The target was the sirohydrochlorin cobaltochelatase CbiX from Betaproteobacteria, an enzyme of cobalamin biosynthesis. Its site combined largely hydrophobic helical surfaces with loops bearing aromatic side chains.

Target sequence: MPLDRDAIVLFAHGSRGARWSEPLLRLQAELLRSHPDLAVPIAYLELQPPTLEESLAALAASGKRRIAVAPVFWARGGHILDDLPGILAAFRQRCPDAEVQVLPVLSELPGITSFLAQAIAGMDAG

Starting binder, a helical miniprotein of 63 residues: SGAERRALERARLAIDLLLISSPDPEVARKAEGFYARGGSDVDDARRTLIEILAVVARDEAQQ

Backbone model:
């Protein structure tokens, strides 16, 4: 199934936890498995490279034109994503032939409530 | 059983999703603790998931 995108940047906050990177790498691998021609770089808010700015620049330099940013954040809160509009405006100014779109945060995705309900449903209601 | 395995798998996926999507170090500590205990007990997985969701809810309320 083709996507209307050349690239999806998985934008995560960054962490050094022992198991933190494994689910993120599995998500990247699943996107690549289902869409082998898609570029799926990972960019980080902090703690490790690349930044979102660097990743967007690299994608544009490699000829990608329809870029989505997928925030791997549960909710929009605590000013975590406050810098995103400025980053995108600067990118659009520098790379006018590329289009960039921000996808919803994870709590806003269709089906997320049903998934969590299913994960909880095995609890004893007591 | 098959039902317990599916329940464990769903709970682990939910824990992993919240782990990668929350900057709160308490979420990471709870997820890492679960896996350090083996990550194979469905009741532990459900308790861990509920504790993580409580942390996430508190974080949202403070924003």
């Amino acid at each position: 199934m083709p996507l209307d995108r050349d690239a999806i940047v998985l934008f995560a906050h960054g962490s050094r936890g022992a198991r933190w990177s494994e689910p993120l790498l599995r998500l990247q691998a699943e996107l690549l498995r289902s869409h082998p021609d898609l570029a799926v770089p990972i960019a980080y808010l902090e703690l490790q490279p690349p930044t979102l700015e660097e990743s967007l620049a690299a994608l544009a330099a490699s000829g990608k034109r329809r870029i989505a940013v997928a925030p791997v954040f549960w909710a929009r809160g605590g000013h975590i994503l406050d810098d995103l509009p400025g980053i995108l405006a600067a990118f659009r100014q520098r790379c006018p032939d590329a289009e960039v779109q921000v996808l919803p945060v994870l709590s806003e995705l269709p089906g997320i409530t049903s998934f969590l309900a299913q994960a909880i449903a095995g609890m004893d209601a007591g | 059983s098959g039902a317990e395995r599916r329940a464990l798998e769903r709970a682990r996926l939910a824990i992993d999703l919240l782990l990668i999507s929350s900057p709160d170090p308490e979420v990471a500590r709870k997820a890492e603790g679960f896996y350090a205990r083996g990550g194979s007990d469905v009741d532990d997985a459900r308790r861990t998931l509920i504790e993580i969701l409580a942390v996430v809810a508190r974080d949202e309320a403070q924003q």

All structures and binding effects described here were computed, not measured. Each mutant was made from, and compared with, the best design so far, termed the parent.

The first mutant combined D16Y, S21G and L53F. In binder helix 1, Asp16 touched target Pro23 and formed a salt bridge with Arg26, while Ser21 lay against target Val72, Phe73 and Trp74, sharing a backbone hydrogen bond with the last. In helix 3, Leu53 met target Ile120. Together, these swaps were predicted to strongly disfavor binding. No reliable pose emerged, and their individual effects could not be separated.

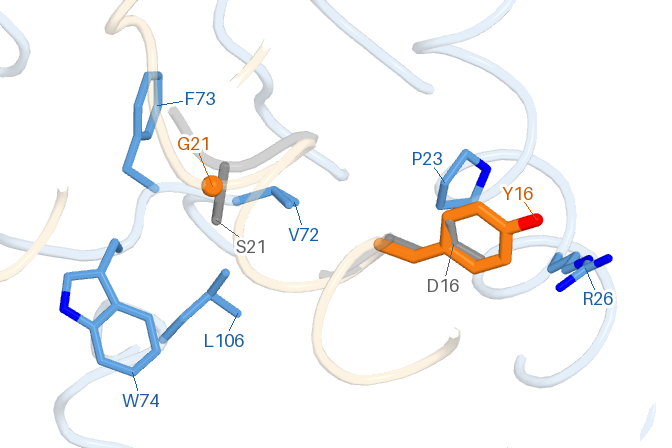
S21G and D16Y near target Pro23, Arg26, Val72, Phe73 and Trp74, with old side chains gray, new ones orange and target residues blue. These views use one predicted model apiece and draw its polar contacts as dashes; the text follows the consensus of the predictions, so the two can differ.

R46F replaced a helix 3 arginine that rested on target Met123. In the prediction, it seemed to hurt binding severely. The binder could not be placed with confidence; a rigid, uncharged ring may have been a poor substitute for a flexible, polar side chain.

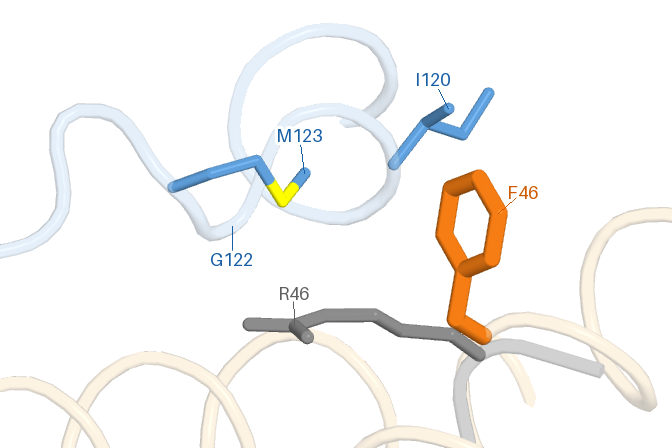
R46F beside target Ile120, Gly122 and Met123.

A14V enlarged a helix 1 alanine facing target Phe115. As modelled, it likely disfavored complex formation by a wide margin. Valine reached target Leu116 as well as Phe115, and binder Leu49 gained target Ile120, but binder Arg10 and Arg46 lost target Gln118 and Met123, respectively. The branched side chain may have crowded a closely fitted surface.

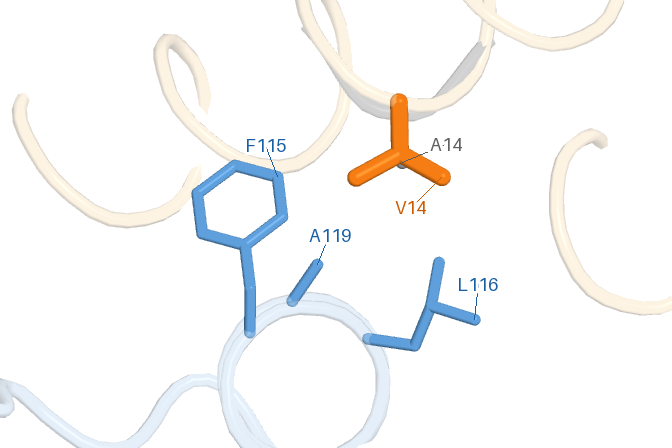
A14V among target Phe115, Leu116 and Ala119.

R10Q removed the charge from a helix 1 residue lying against target Gln118 and Ala119. Predicted binding moved neither appreciably up nor down, and the parent was retained. Glutamine kept only Ala119, while binder Leu49 picked up target Ile120. Neither the charge nor the Gln118 contact appeared essential.

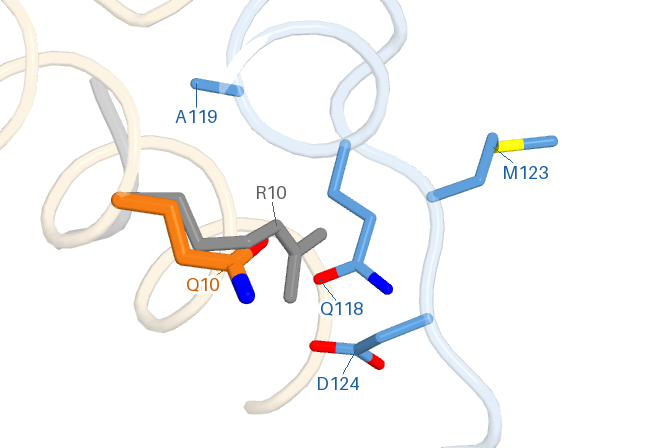
R10Q with target Gln118, Ala119, Met123 and Asp124.

L13E put an acid in place of a helix 1 leucine that touched target Phe115. This form was predicted to perform better than the parent and replaced it. Glutamate still touched Phe115, binder Leu49 gained target Ile120, and binder Arg46 lost target Met123. The position apparently did not need a large hydrophobic group, although the contacts did not clearly explain the gain.

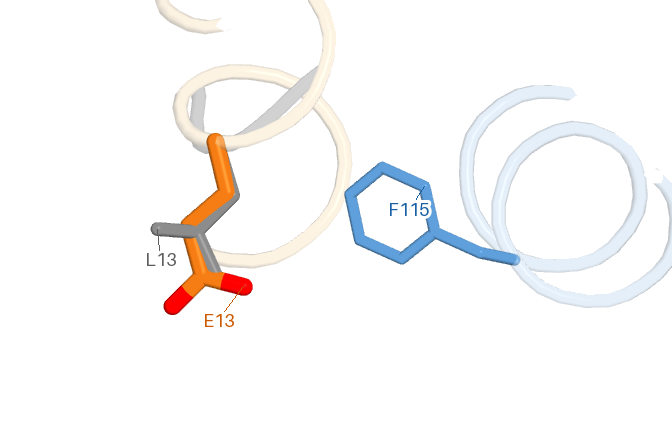
L13E next to target Phe115.

R10A shortened the binder arginine that contacted target Gln118 and Ala119. This swap in the binding region was computed to disfavor binding. Alanine retained only Ala119, as the tolerated glutamine had in the earlier parent, so losing Gln118 was not a sufficient explanation. Side-chain length or polarity may have mattered.

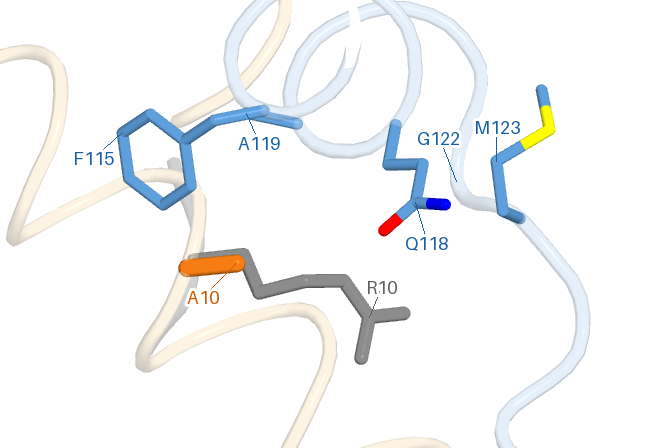
R10A near target Phe115, Gln118, Ala119 and Met123.

D16N neutralized the binder aspartate that touched target Pro23 and paired with Arg26. It seemed to hurt predicted binding. Asparagine kept the proline contact but not the salt bridge; elsewhere, binder Arg46 regained target Met123 and binder Leu49 lost target Ile120. Because the amide and acid are similar in shape, the missing charge was the likely cause.

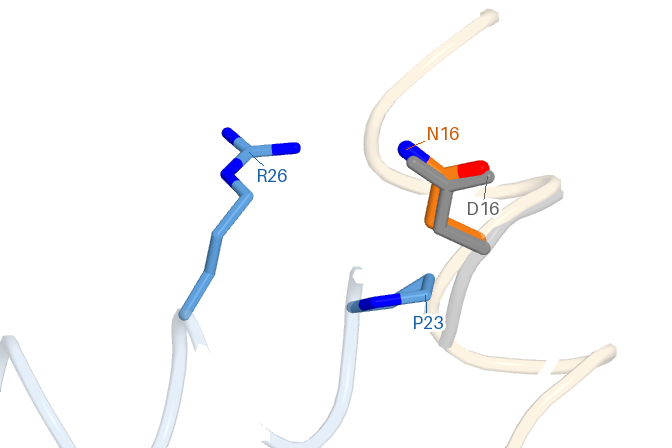
D16N facing target Pro23 and Arg26.

L17K introduced a charge where a helix 1 leucine met target Leu106. It likely disfavored complex formation, with a large computed loss. No dependable arrangement was found, plausibly because burying a lysine among nonpolar side chains costs it its favorable interactions with water.

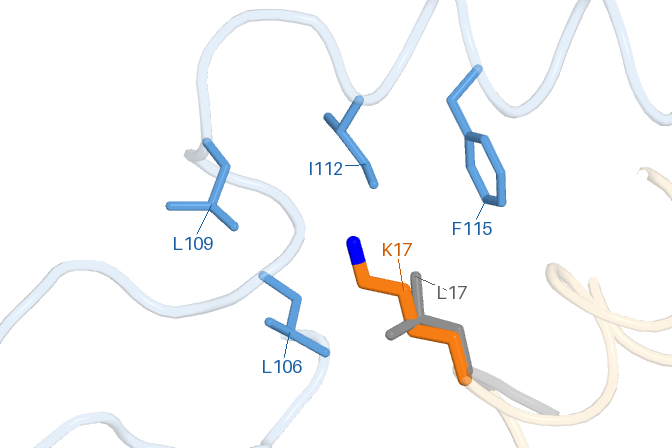
L17K overlaid on the parent's pose, with target Leu106, Leu109, Ile112 and Phe115.

L19Y changed a helix 1 leucine that leaned on target Trp20 and hydrogen-bonded to it through the binder backbone. Per the model, binding moved upward, and this mutant became the parent. Tyrosine preserved both interactions and added a hydrogen bond to the Trp20 backbone, while the backbones of binder Ile20 and Ser22 gained hydrogen bonds to target His13. A ring tipped with a hydroxyl probably suited a spot offering both an aromatic surface and a polar partner.

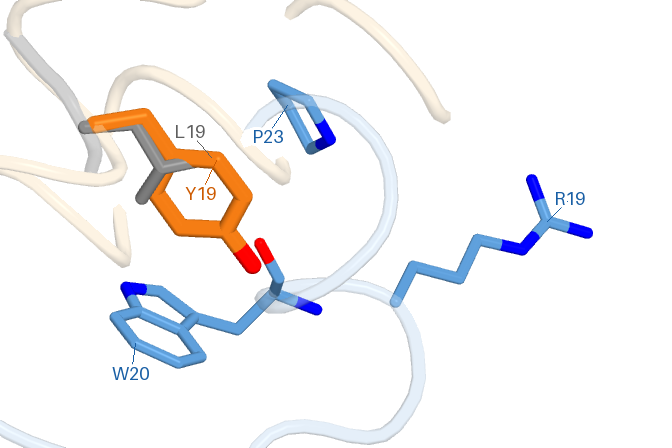
L19Y alongside target Arg19, Trp20 and Pro23.

The next mutant carried D16E, L17N and P23F. Binder Asp16 had engaged target Pro23 and Arg26, Leu17 had met target Leu106, and the binder's own Pro23, in a loop, had touched target His13 and Ile80. This form was predicted to perform far worse than the parent. It gave no trustworthy pose. A polar residue at position 17 was a plausible cause, given L17K, but was not isolated here.

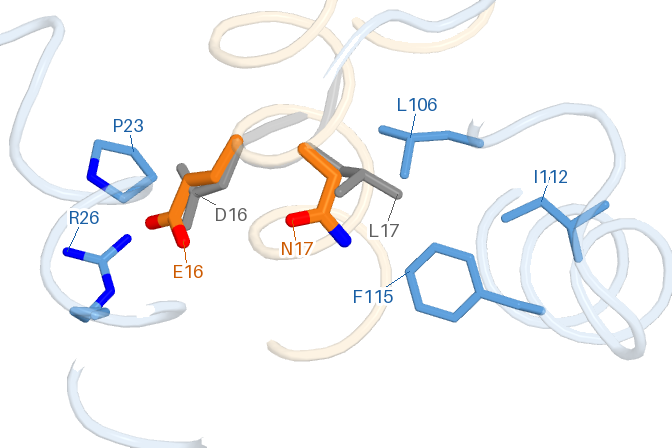
L17N and D16E overlaid on the parent's pose, with target Pro23, Arg26 and Leu106.

R10A, L18D and Q63R were made together. Binder Arg10 had contacted target Gln118 and Ala119, Leu18 in helix 1 had rested on target Trp74, and the terminal Gln63 had touched target Gly77 and hydrogen-bonded to the Gly78 backbone. The set was predicted to disfavor binding heavily, and the complex was left uncertain. R10A had already been unfavorable alone; an acid against the tryptophan ring may have added to the cost.

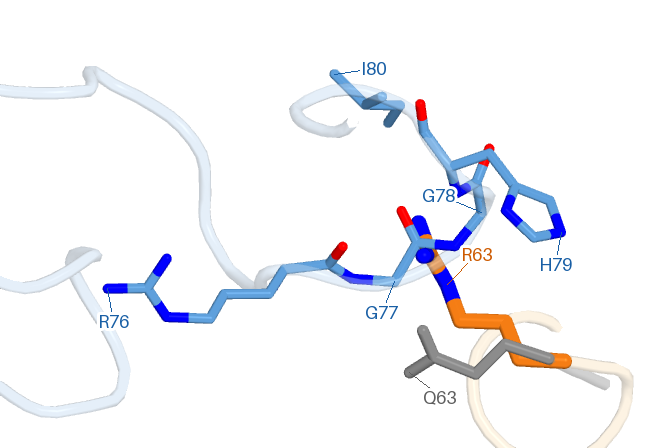
Q63R overlaid on the parent's pose, with target residues Arg76 through Ile80.

S21Y placed a large ring at the end of helix 1, where serine nestled against target Val72, Phe73 and Trp74 and bonded to the Trp74 backbone. It seemed to hurt modelled binding greatly. No convincing pose resulted, suggesting that tyrosine was too bulky for the close approach of the two backbones.

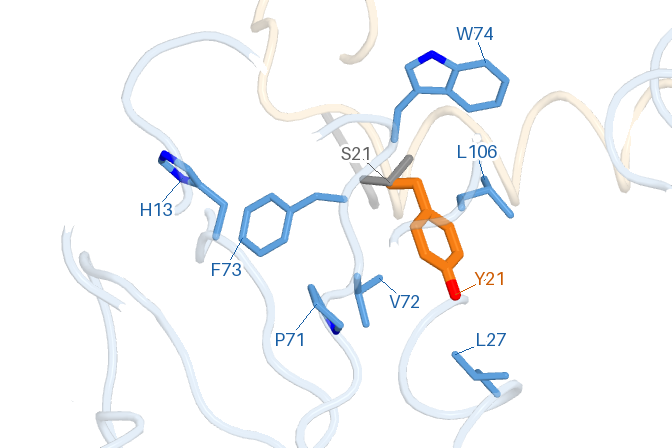
S21Y amid target His13, Val72, Phe73, Trp74 and Leu106.

L17G, I20V and L49Y altered three hydrophobic binder residues. Leu17 had met target Leu106; Ile20 had lain among target Trp20, Pro23, Leu24 and Val72, its backbone bonded to His13; and Leu49 in helix 3 had touched target Ala119 and Ile120. By computation, the combination likely disfavored complex formation sharply. The binder's placement was unresolved. Lost nonpolar packing and a helix loosened by glycine were possible causes, though no single swap could be blamed.

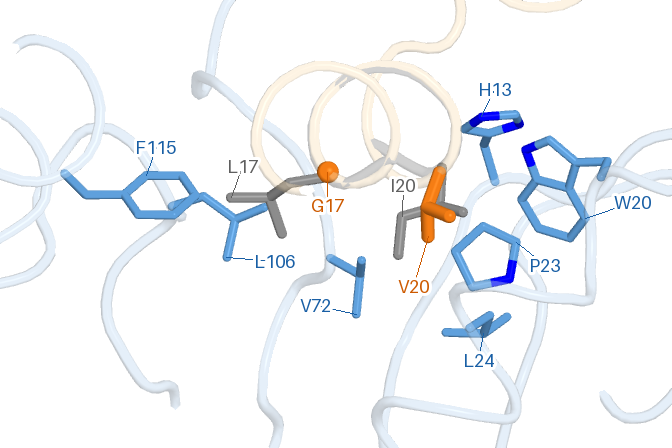
I20V and L17G overlaid on the parent's pose, with target Trp20, Pro23, Leu24, Val72 and Leu106.

Another mutant combined A11L, E13A and A28S. In helix 1, Ala11 had only grazed target Ala119 and Glu13 had touched target Phe115, while Ala28 in helix 2 had no lasting target contact. Modelled binding moved upward, and all three swaps were carried forward. Leu11 settled against Ala119, Ala13 scarcely reached Phe115, and Ser28 remained without a steady partner. Binder Arg46 gained a hydrogen bond to the target Ile120 backbone, whereas binder Tyr19 lost its bond to the target Trp20 backbone, and binder Leu49 and Leu53 lost target Ala119 and Ile120, respectively. Fuller packing by Leu11 may have helped, but it was not tested alone.

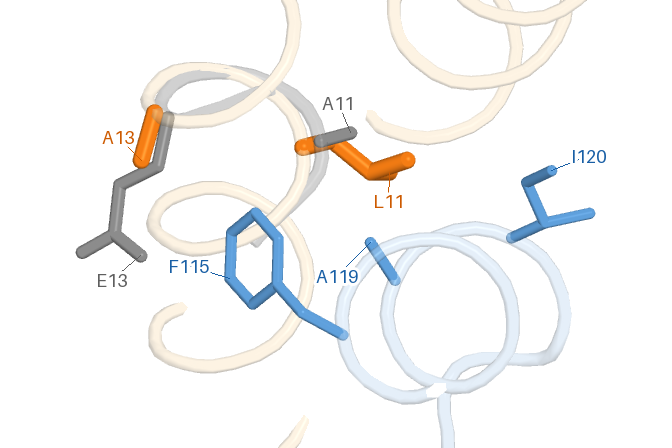
A11L and E13A opposite target Phe115, Ala119 and Ile120.

S21I, R46M and E60V replaced three polar binder residues. Ser21 had adjoined target Val72, Phe73 and Trp74, Arg46 had touched and hydrogen-bonded to target Ile120, and Glu60 in helix 3 had hydrogen-bonded to target Trp74 and touched Ala75. This form was expected to perform much worse than the parent, and no credible pose was obtained. Crowding at position 21, as suspected for tyrosine, and lost side-chain hydrogen bonds could each have contributed.

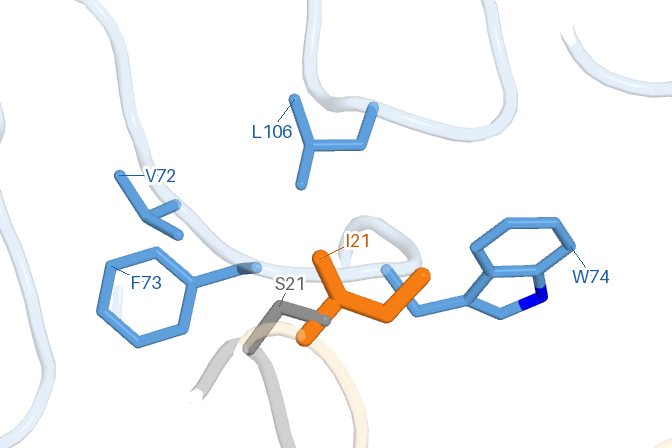
S21I beside target Val72, Phe73, Trp74 and Leu106.

L17M exchanged the binder leucine on target Leu106 for an unbranched hydrophobic residue. The swap was predicted to disfavor binding. Methionine only brushed Leu106, binder Ala14 lost target Phe115, and binder Ile20 and Ser22 lost their backbone bonds to target His13. Leucine's shape, beyond its hydrophobicity, probably helped seat the helix.

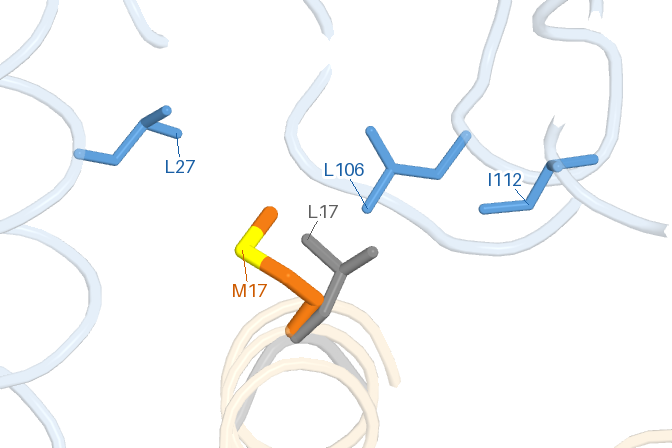
L17M among target Leu27, Leu106 and Ile112.

I50R put a charge on helix 3, where isoleucine lay against target Ile120. It seemed to hurt computed binding. Arginine made no persistent target contact, and binder Arg46 lost its packing against Ile120, although binder Ala13 gained target Phe115. The nonpolar patch likely suited isoleucine better than a long, charged side chain.

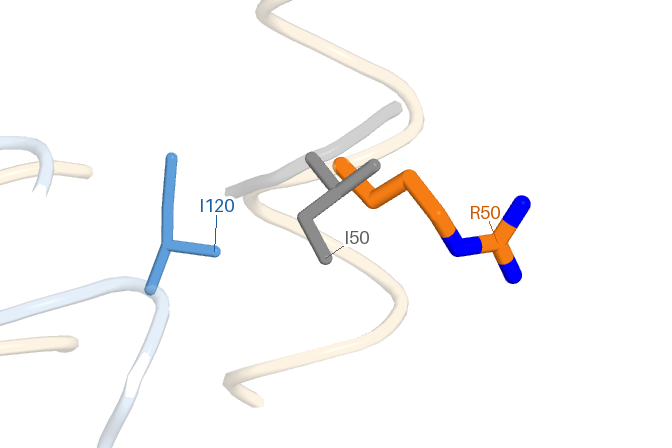
I50R near target Ile120.

The best design overall was the parent that resulted from A11L, E13A and A28S. It differed from the start by A11L, L13A, L19Y and A28S, had a confidently modelled interface, and was predicted to bind far better.

Final sequence: SGAERRALERLRAAIDLLYISSPDPEVSRKAEGFYARGGSDVDDARRTLIEILAVVARDEAQQ

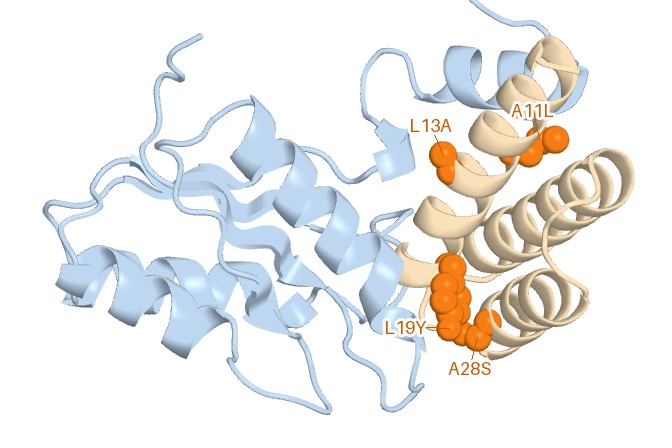
The final complex, with the target pale blue, the binder pale orange and side chains that differ from the start as orange spheres.

Taken together, the predictions favored an interface carried mainly by binder helix 1: a small alanine at 14 against target Phe115, aspartate at 16 for target Arg26, leucine at 17 on target Leu106, tyrosine at 19 on target Trp20, and a compact serine at 21 beside target Trp74. Binder position 10 did better with arginine or glutamine than with alanine, and position 13 did not need leucine. Isoleucine at 50 suited target Ile120, and arginine was preferred to phenylalanine at 46. Nonpolar packing by binder Leu11, Leu18, Ile20 and Pro23 and hydrogen bonds from Glu60 and Gln63 also featured, though these residues were changed only in combination. The predictions argued against adding bulk at 14 or 21, neutralizing 16, and placing positive charge at 17 or 50.